Researcher: The target is a glycine N-acyltransferase-like protein from Haliotis, possibly just one domain of it: MFLIPLRPIPEGFKMTGLKPEQAAVVNSLWKYNDDKHSEIYIQDIIGKLPSCCLYDADGAMVGFALNYHYGAVGMLHVLAEHRGKGYAKVIMSHLASLCLQQCDEVFVLPDEENVASIKLHEDIGFKQVPDSKRVALVVE

The starting nanobody is: QVQLQESGGGLVQAGGSLRLSCAASGNISSLELYGWYRQAPGKEREFVAGIVSDTTGYADSVKGRFTISRDNAKNTVYLQMNSLKPEDTAVYYCAAKSPFRRDAYWGQGTQVTVSS

Backbone model:
Amino acid sequence: MFLIPLRPIPEGFKMTGLKPEQAAVVNSLWKYNDDKHSEIYIQDIIGKLPSCCLYDADGAMVGFALNYHYGAVGMLHVLAEHRGKGYAKVIMSHLASLCLQQCDEVFVLPDEENVASIKLHEDIGFKQVPDSKRVALVVE
Amino acid sequence: QVQLQESGGGLVQAGGSLRLSCAASGNISSLELYGWYRQAPGKEREFVAGIVSDTTGYADSVKGRFTISRDNAKNTVYLQMNSLKPEDTAVYYCAAKSPFRRDAYWGQGTQVTVSS
């Protein structure tokens, strides 16, 4: 029995999966953006793996997250005008819940100096993996 | 060490076809993105085609004429080039990279010359 405390979607907002045609905008916000080549990668993983995109009441994109090909969740992004309102936790808790329907565990690999990301994932139920070569957090 | 070896270039008349190959070897397990780029004299290197797993993408100038494919058993990526035009004349480079790095490994290139 998985008990991820889903953070409620704000009233009037909608959460769906990303669509392949959104690969260009996702790529433009990705730190590893390599123009067309990286866009093909993003299109591939959106088409094959779970993702979440949050929209406000007017239908405008608020933020998103997705799975990388090797199974970690990531590429969590909240647009600048929407930050500081807990939306990253809403997005990630829902994505983790979707992934746990298909896998026994879900993990994330934040940069070790990214204390905010580590704390965010801990707040929604991820636990740091002890003695790992790099920072890794897991939820079951 | 990663090595990318292109082959299949040459001289061809407009309207003709060529098939380029790129054989990858070495420590390539983390290299998920493969592609073809080209550089004509005096121009910047430009993207031609890319493949990730079975998802492909193309520059607008080659769509419908070029097809990228991959043989995972041979670690080889192909570029089938049909309906070639003189403006396709360039050195064609194979590139391979991890999605999490901006820099790529490059082959030494193969010349494609399309005569009118």
């Amino acid at each position: 029995m998985f008990l991820i405390p889903l953070r409620p979607i704000p009233e009037g907002f909608k959460m769906t999966g990303l669509k392949p045609e959104q690969a260009a905008v996702v790529n433009s916000l990705w730190k590893y953006n390599d123009d067309k080549h990286s866009e093909i990668y993003i299109q591939d993983i959106i088409g094959k793996l779970p993702s979440c995109c949050l929209y406000d009441a007017d239908g405008a994109m608020v933020g998103f997250a997705l799975n990388y090909h090797y199974g970690a969740v990531g590429m969590l992004h909240v647009l600048a005008e929407h930050r500081g309102k807990g939306y990253a936790k809403v997005i990630m808790s829902h994505l983790a819940s979707l992934c746990l329907q298909q896998c026994d565990e879900v993990f994330v690999l934040p940069d070790e100096e990214n204390v905010a990301s580590i704390k965010l994932h801990e707040d929604i139920g991820f636990k740091q993996v002890p003695d790992s070569k790099r920072v890794a957090l897991v939820v079951e | 060490q990663v090595q990318l070896q292109e082959s299949g270039g040459g001289l061809v008349q407009a309207g003709g076809s060529l098939r380029l190959s790129c054989a990858a070897s070495g420590n390539i397990s983390s290299l998920e993105l493969y592609g073809w780029y080209r550089q004509a004299p005096g121009k910047e290197r430009e993207f031609v085609a890319g493949i990730v797993s079975d998802t492909t993408g193309y520059a607008d100038s080659v769509k419908g004429r070029f097809t990228i494919s991959r043989d995972n058993a041979k670690n080889t990526v192909y570029l089938q080039m049909n309906s070639l035009k003189p403006e396709d004349t360039a050195v064609y480079y194979c590139a391979a990279k991890s999605p999490f790095r901006r820099d790529a490994y490059w082959g030494q290139g193969t010349q494609v010359t399309v005569s009118s």

Modeller: None of these binders has been made or assayed, so every structure and binding effect here is a prediction.

Researcher: Numbering each chain sequentially, what does R101S do in the binder's CDR3?

Modeller: It is predicted to boost binding and becomes the baseline. Arginine and serine both only graze the target's Y32, so the contacts don't explain the gain. A long, charged side chain seems unnecessary here.

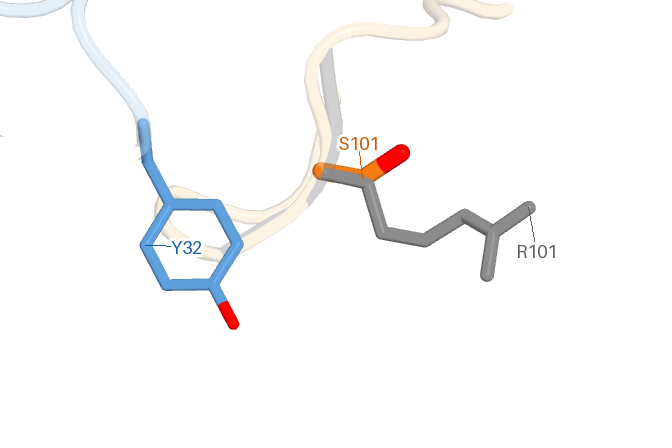
R101S beside the target's Y32, with the old side chain in gray, the new one in orange and target residues in blue. Each close-up shows one of several predicted models, with close polar atoms joined by dashes; the text follows the consensus of the predictions, so the two can differ.

Researcher: What about L33I+G57K+K97R+P99G, across all three CDRs?

Modeller: The calculation strongly disfavors it, so the baseline stands. The binder's L33 lies against the target's H37 and Y41, G57 skims I40, K97 meets D34 and P99 rests on Y41. The mutant has no reliable binding arrangement. Replacing rigid proline with glycine could loosen CDR3, but no single substitution can be blamed.

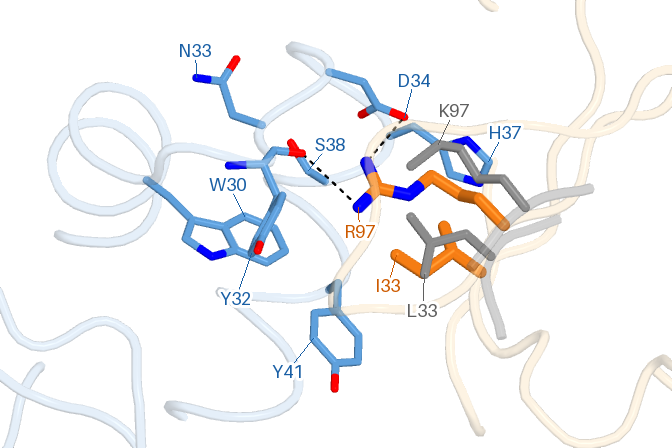
K97R and L33I, with target residues including D34, H37 and Y41.

Researcher: And E32L, in CDR1?

Modeller: This mutant is a better predicted binder and takes over as the baseline. Both side chains sit against the target's H69. Leucine may suit that ring better because it can cover it without the cost of pulling a charged group out of water.

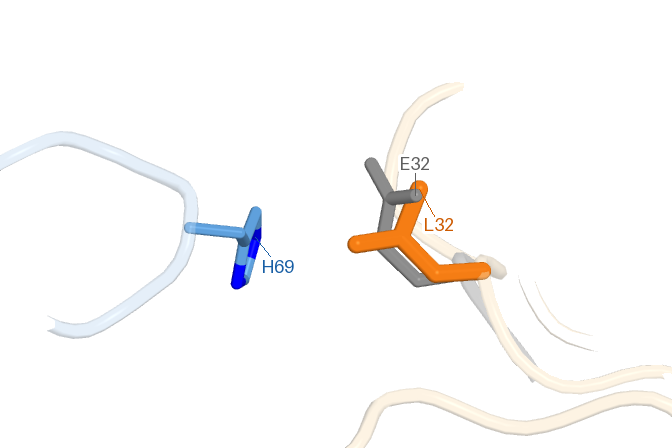
E32L next to the target's H69.

Researcher: How does F100I in CDR3 fare?

Modeller: The predicted effect is essentially neutral, and F100 stays. The phenylalanine nestles among the target's W30, Y32, Y68, H69 and Y70. Isoleucine keeps Y68 and Y70 and forms a backbone hydrogen bond with Y32. In this arrangement, a smaller hydrophobic side chain apparently serves as well as a ring.

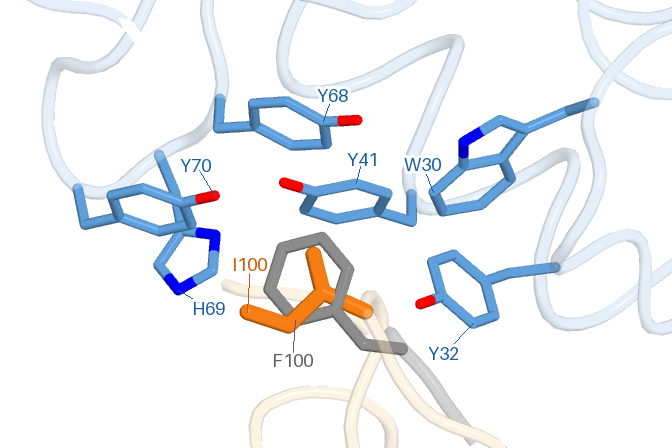
F100I among the target's W30, Y32, Y68, H69 and Y70.

Researcher: Further along that loop, R102K?

Modeller: The modelled interaction hardly changes, so the baseline keeps arginine. R102 hydrogen-bonds to the backbone of the target's K31, whereas lysine leans on the target's Y32. The positive charge is preserved, and one contact seems to compensate for the other.

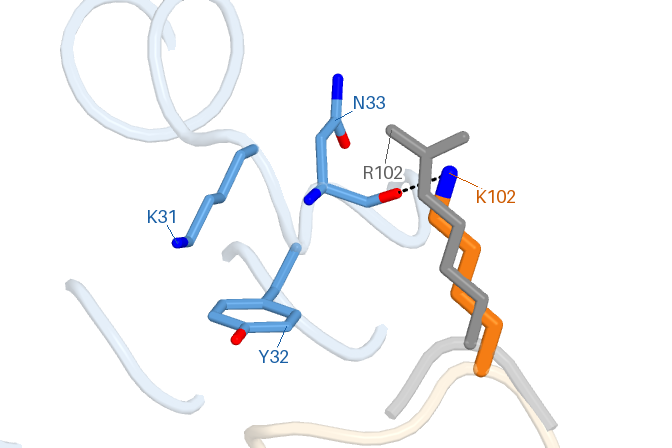
R102K near the target's K31, Y32 and N33.

Researcher: What happens with F100N?

Modeller: The modelled interaction gets weaker, and the substitution is dropped. Asparagine touches the target's Y32, Y68 and Y70 and hydrogen-bonds to Y70, while the binder's L32 picks up the target's Y41. Position 100 loses W30 and H69, but it also does with isoleucine. The likelier problem is putting a polar amide among aromatic rings.

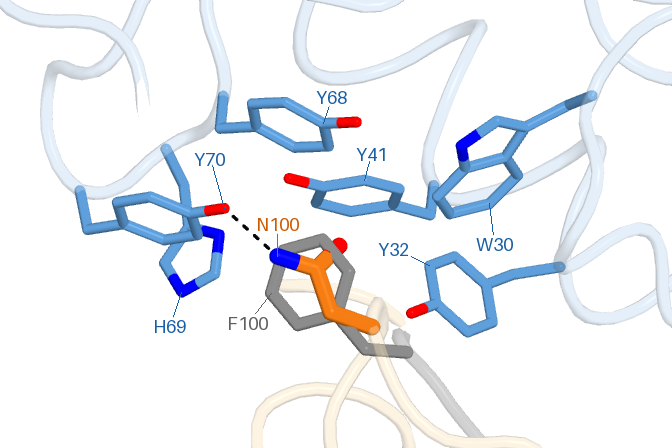
F100N with target residues including W30, Y32, Y68 and Y70.

Researcher: Does G57T in CDR2 make a difference?

Modeller: It gives a much poorer predicted binder, so G57 remains. The glycine only brushes the target's I40, yet with threonine the complex can't be modelled with confidence. There may be no room for a branched side chain, or the loop may need glycine's backbone freedom.

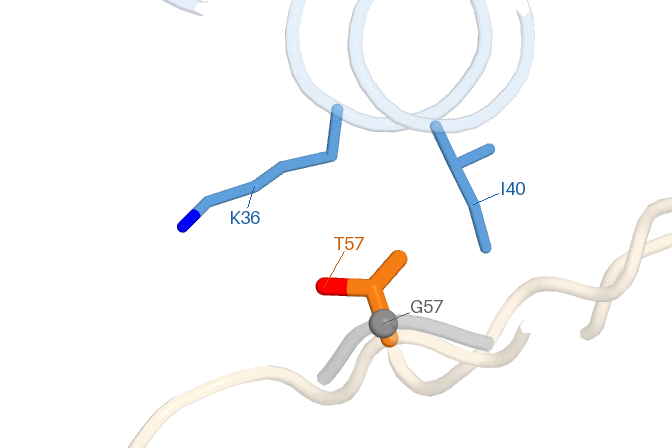
G57T near the target's K36 and I40.

Researcher: Suppose the mutant is G35L+S53G+T55A+S101K, again spanning all three CDRs.

Modeller: The predicted effect is strongly negative, and none is kept. In the baseline, the binder's S53 hydrogen-bonds to the target's K48, while T55 bonds to D44 and touches I40 and Q43. Both hydroxyls disappear. Meanwhile G35 and S101, in faint contact with the target's H37 and Y32 respectively, grow larger. No dependable complex emerges, and these effects can't be separated.

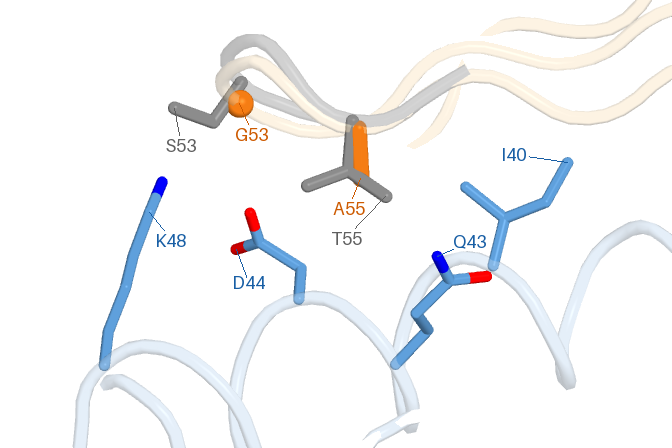
T55A and S53G in superimposed designs, with the target's I40, Q43, D44 and K48.

Researcher: What comes of S29F+L32Y+G50F+F100L?

Modeller: The calculation favors this mutant, making it the new baseline. The binder also shifts on the target. In CDR1, S29 had no steady partner, but F29 lies against the target's Y70 and L109 and makes a backbone hydrogen bond with H69. Binder position 32 moves from H69 to W30, S38 and Y41. In CDR2, F50 covers H37 and I40, which glycine scarcely reached. L100 keeps Y70 but trades the other rings for L109 and R134.

The binder's S30 gains the target's Y70, L31 gains a backbone hydrogen bond with H69, and S53 bonds to D44. In exchange, the binder's Y34 and Y37 lose their hydrogen bonds to H37, and L33 leaves Y41. The added aromatic surface plausibly helps, though this mutant alone can't apportion credit.

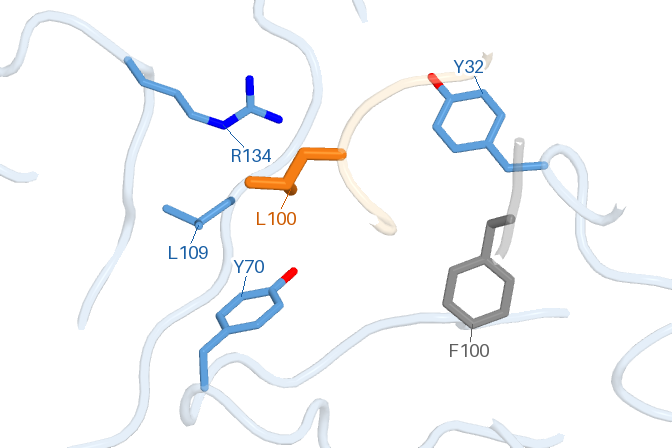
F100L in superimposed designs, with the target's Y32, Y70, L109 and R134.

Researcher: From that baseline, L100I?

Modeller: It is predicted to diminish binding sharply, so leucine stays. L100 fits against the target's Y70, L109 and R134, while the isoleucine mutant finds no convincing placement. Isoleucine was tolerated before the binder shifted, which suggests that the new surroundings are less accepting of a side chain that branches next to the backbone.

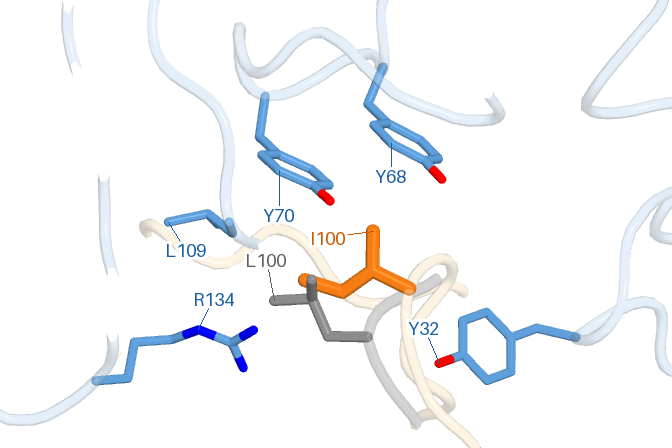
L100I with target residues including Y70, L109 and R134.

Researcher: How about V52Y in CDR2?

Modeller: The modelled interaction gets far weaker, and valine is retained. V52 is tucked against I40 and Y41 on a target helix. With tyrosine, the binder's position becomes uncertain, perhaps because a space that suits a compact side chain can't hold a large ring.

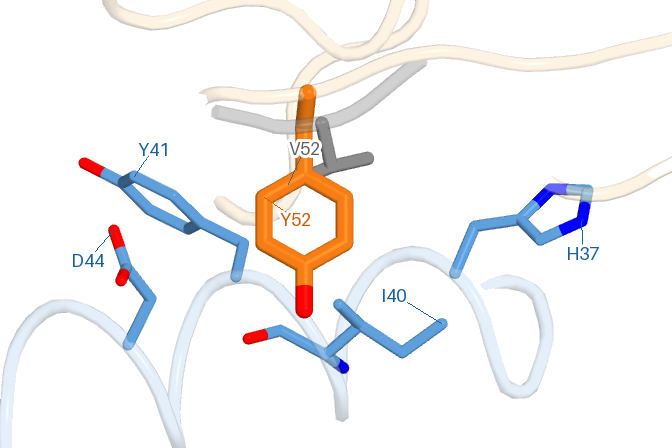
V52Y in superimposed designs, with the target's H37, I40, Y41 and D44.

Researcher: And L31G in CDR1?

Modeller: That is heavily disfavored by the calculation and isn't carried forward. The binder's L31 makes a backbone hydrogen bond with the target's H69. Glycine could in principle keep it, yet no trustworthy complex results. Leucine may help hold the loop in the shape that bond requires.

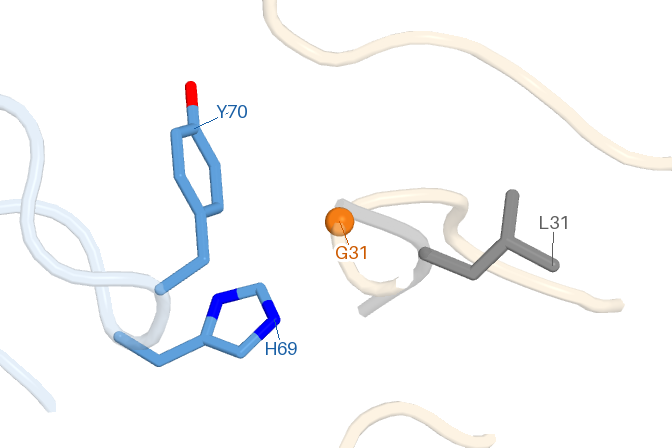
L31G beside the target's H69 and Y70.

Researcher: What does S30W+L33K+T55I+S101T do, with changes in each CDR?

Modeller: It makes a far poorer predicted binder, leaving the baseline unchanged. The binder's S30 touches the target's Y70, L33 meets H37, T55 meets I40, and S101 just reaches the target's Y32. The mutant has no well-defined binding mode. Tryptophan's bulk or lysine's charge could be responsible, but neither is isolated.

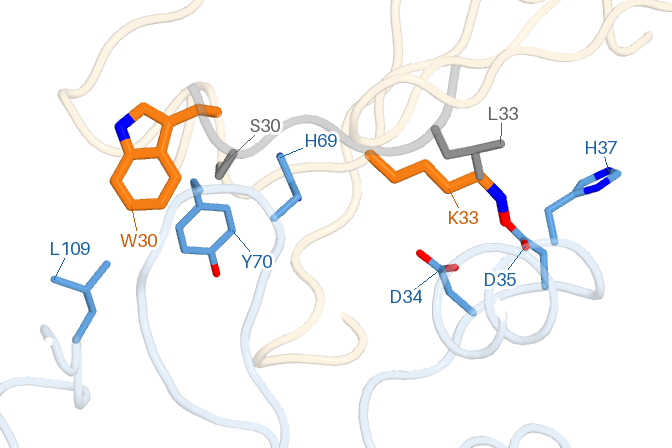
S30W and L33K, with target residues including H37, H69 and Y70.

Researcher: Returning to CDR3, L100P?

Modeller: The predicted effect is negative and large, so L100 remains. The mutant can't be placed reliably. Proline lacks the reach leucine uses to meet the target's Y70, L109 and R134, and directly after the binder's P99 it may also force the loop into an unsuitable shape.

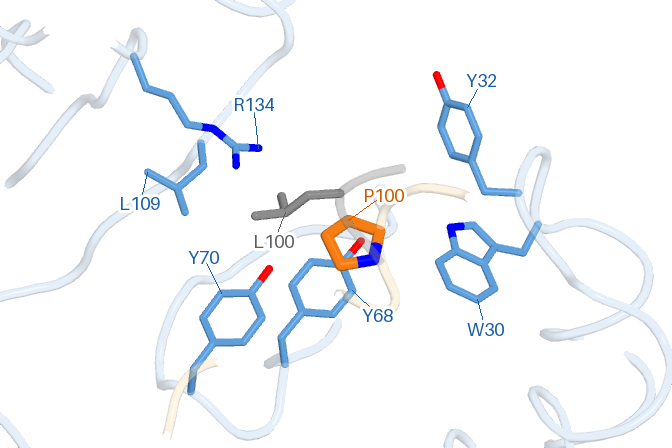
L100P with target residues including Y70, L109 and R134.

Researcher: What if F50G restores the original CDR2 residue?

Modeller: Binding is predicted to diminish greatly, and F50 is kept. Glycine leaves the target's H37 and I40 almost uncovered, and the binder shifts. Contacts resembling the earlier arrangement return: the binder's Y32 meets H69, L33 meets Y41, and Y34 regains its backbone hydrogen bond with H37. But F29 loses the target's Y70 and L109, and S30 loses Y70. F50 therefore seems to support the orientation that lets CDR1 reach that patch.

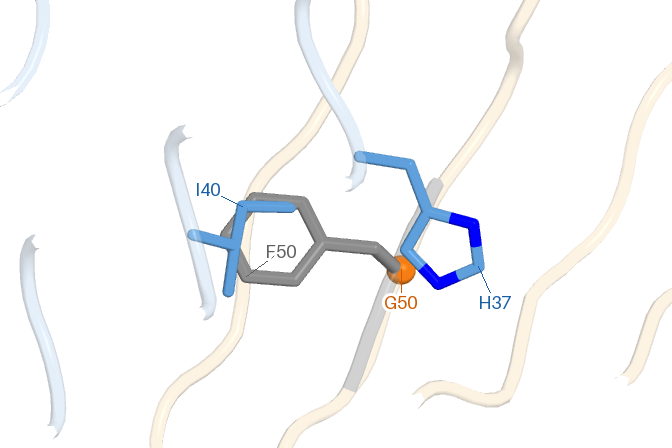
F50G in superimposed designs, with the target's H37 and I40.

Researcher: How does L31W in CDR1 compare with the baseline?

Modeller: The calculation disfavors it by a wide margin, so leucine stays. With no credible complex, the fate of the backbone hydrogen bond to the target's H69 is unknown. Since glycine also fares badly, this position may need enough side chain to support the loop without crowding it.

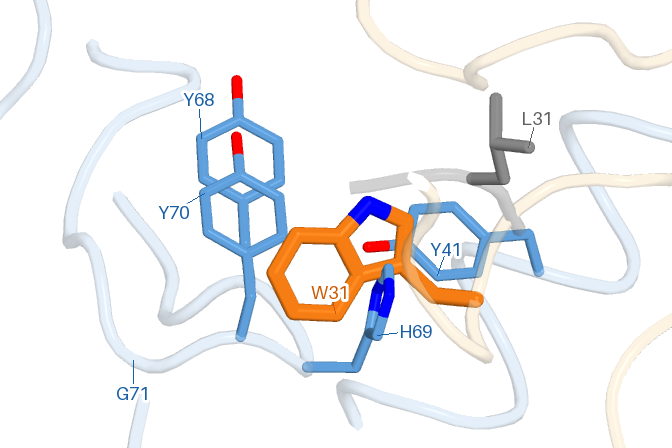
L31W in superimposed designs, with target residues including Y68, H69 and Y70.

Researcher: Next door in the binder, Y32L?

Modeller: The modelled interaction becomes much weaker, and the baseline keeps tyrosine. Its ring spans the target's W30, S38 and Y41, whereas leucine touches Y41 and H69. The binder's P99 also loses Y41, and S53 loses its hydrogen bond to the target's K48, although D54 gains a salt bridge there. Leucine improved on glutamate earlier, but it appears too short to fill tyrosine's place.

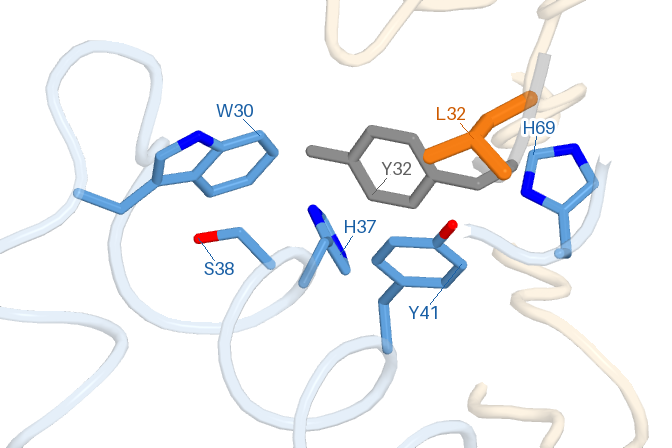
Y32L among the target's W30, H37, S38, Y41 and H69.

Researcher: And Y32N at the same binder position?

Modeller: The predicted effect is markedly negative, so tyrosine stays. Asparagine keeps only the target's Y41. The binder's S53 gains a contact with D44 but again loses its bond to K48. A hydrophobic and a polar replacement both give up W30 and S38, suggesting that the ring's size and shape matter.

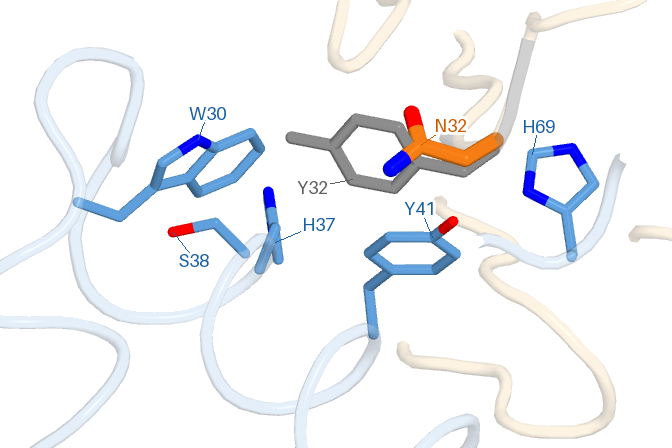
Y32N among the target's W30, H37, S38, Y41 and H69.

Researcher: Which design comes out best overall?

Modeller: The one carrying S29F+E32Y+G50F+F100L+R101S relative to the start. It is a far better predicted binder, with a confidently modelled interface: QVQLQESGGGLVQAGGSLRLSCAASGNIFSLYLYGWYRQAPGKEREFVAFIVSDTTGYADSVKGRFTISRDNAKNTVYLQMNSLKPEDTAVYYCAAKSPLSRDAYWGQGTQVTVSS

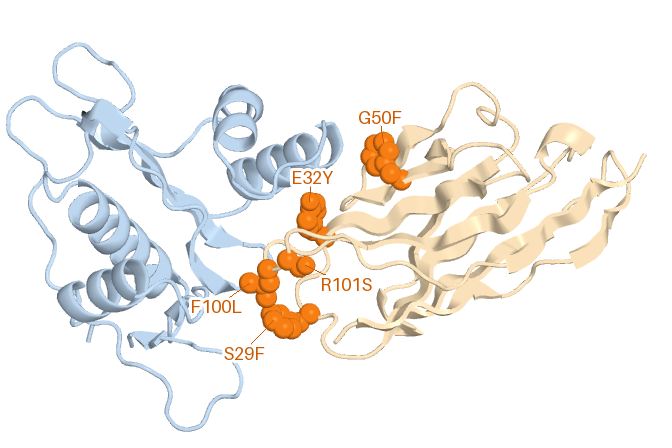
The whole final complex, with the target in pale blue, the binder in pale orange and the side chains that differ from the start as orange spheres.

Researcher: So what does this target want from a binder?

Modeller: The predictions favor well-fitted hydrophobic and aromatic side chains over its helix and neighbouring loops. The clearest evidence is for phenylalanine at binder position 50, covering the target's H37 and I40, tyrosine at 32, spanning W30, S38 and Y41, and leucine at 100, against Y70, L109 and R134. The binder's F29 also covers Y70 and L109, though its contribution is never isolated. Compact V52 suits the target's I40 and Y41, and P99 sits among W30, Y41, Y68 and Y70.

Polar contacts complete the modelled interface. The binder's F29 and L31 make backbone hydrogen bonds with the target's H69, S53 bonds to D44 and K48, K97 forms a salt bridge with D34, and R102 bonds to the backbone of K31. Serine is favored over arginine at binder position 101.

In the final arrangement, the predictions argue against shrinking binder positions 32 or 50, a bulky ring at 52, glycine or tryptophan at 31, and isoleucine or proline at 100. In the earlier one, they disfavor asparagine at 100 and threonine at 57. Even a conservative substitution needs rechecking once the binder shifts.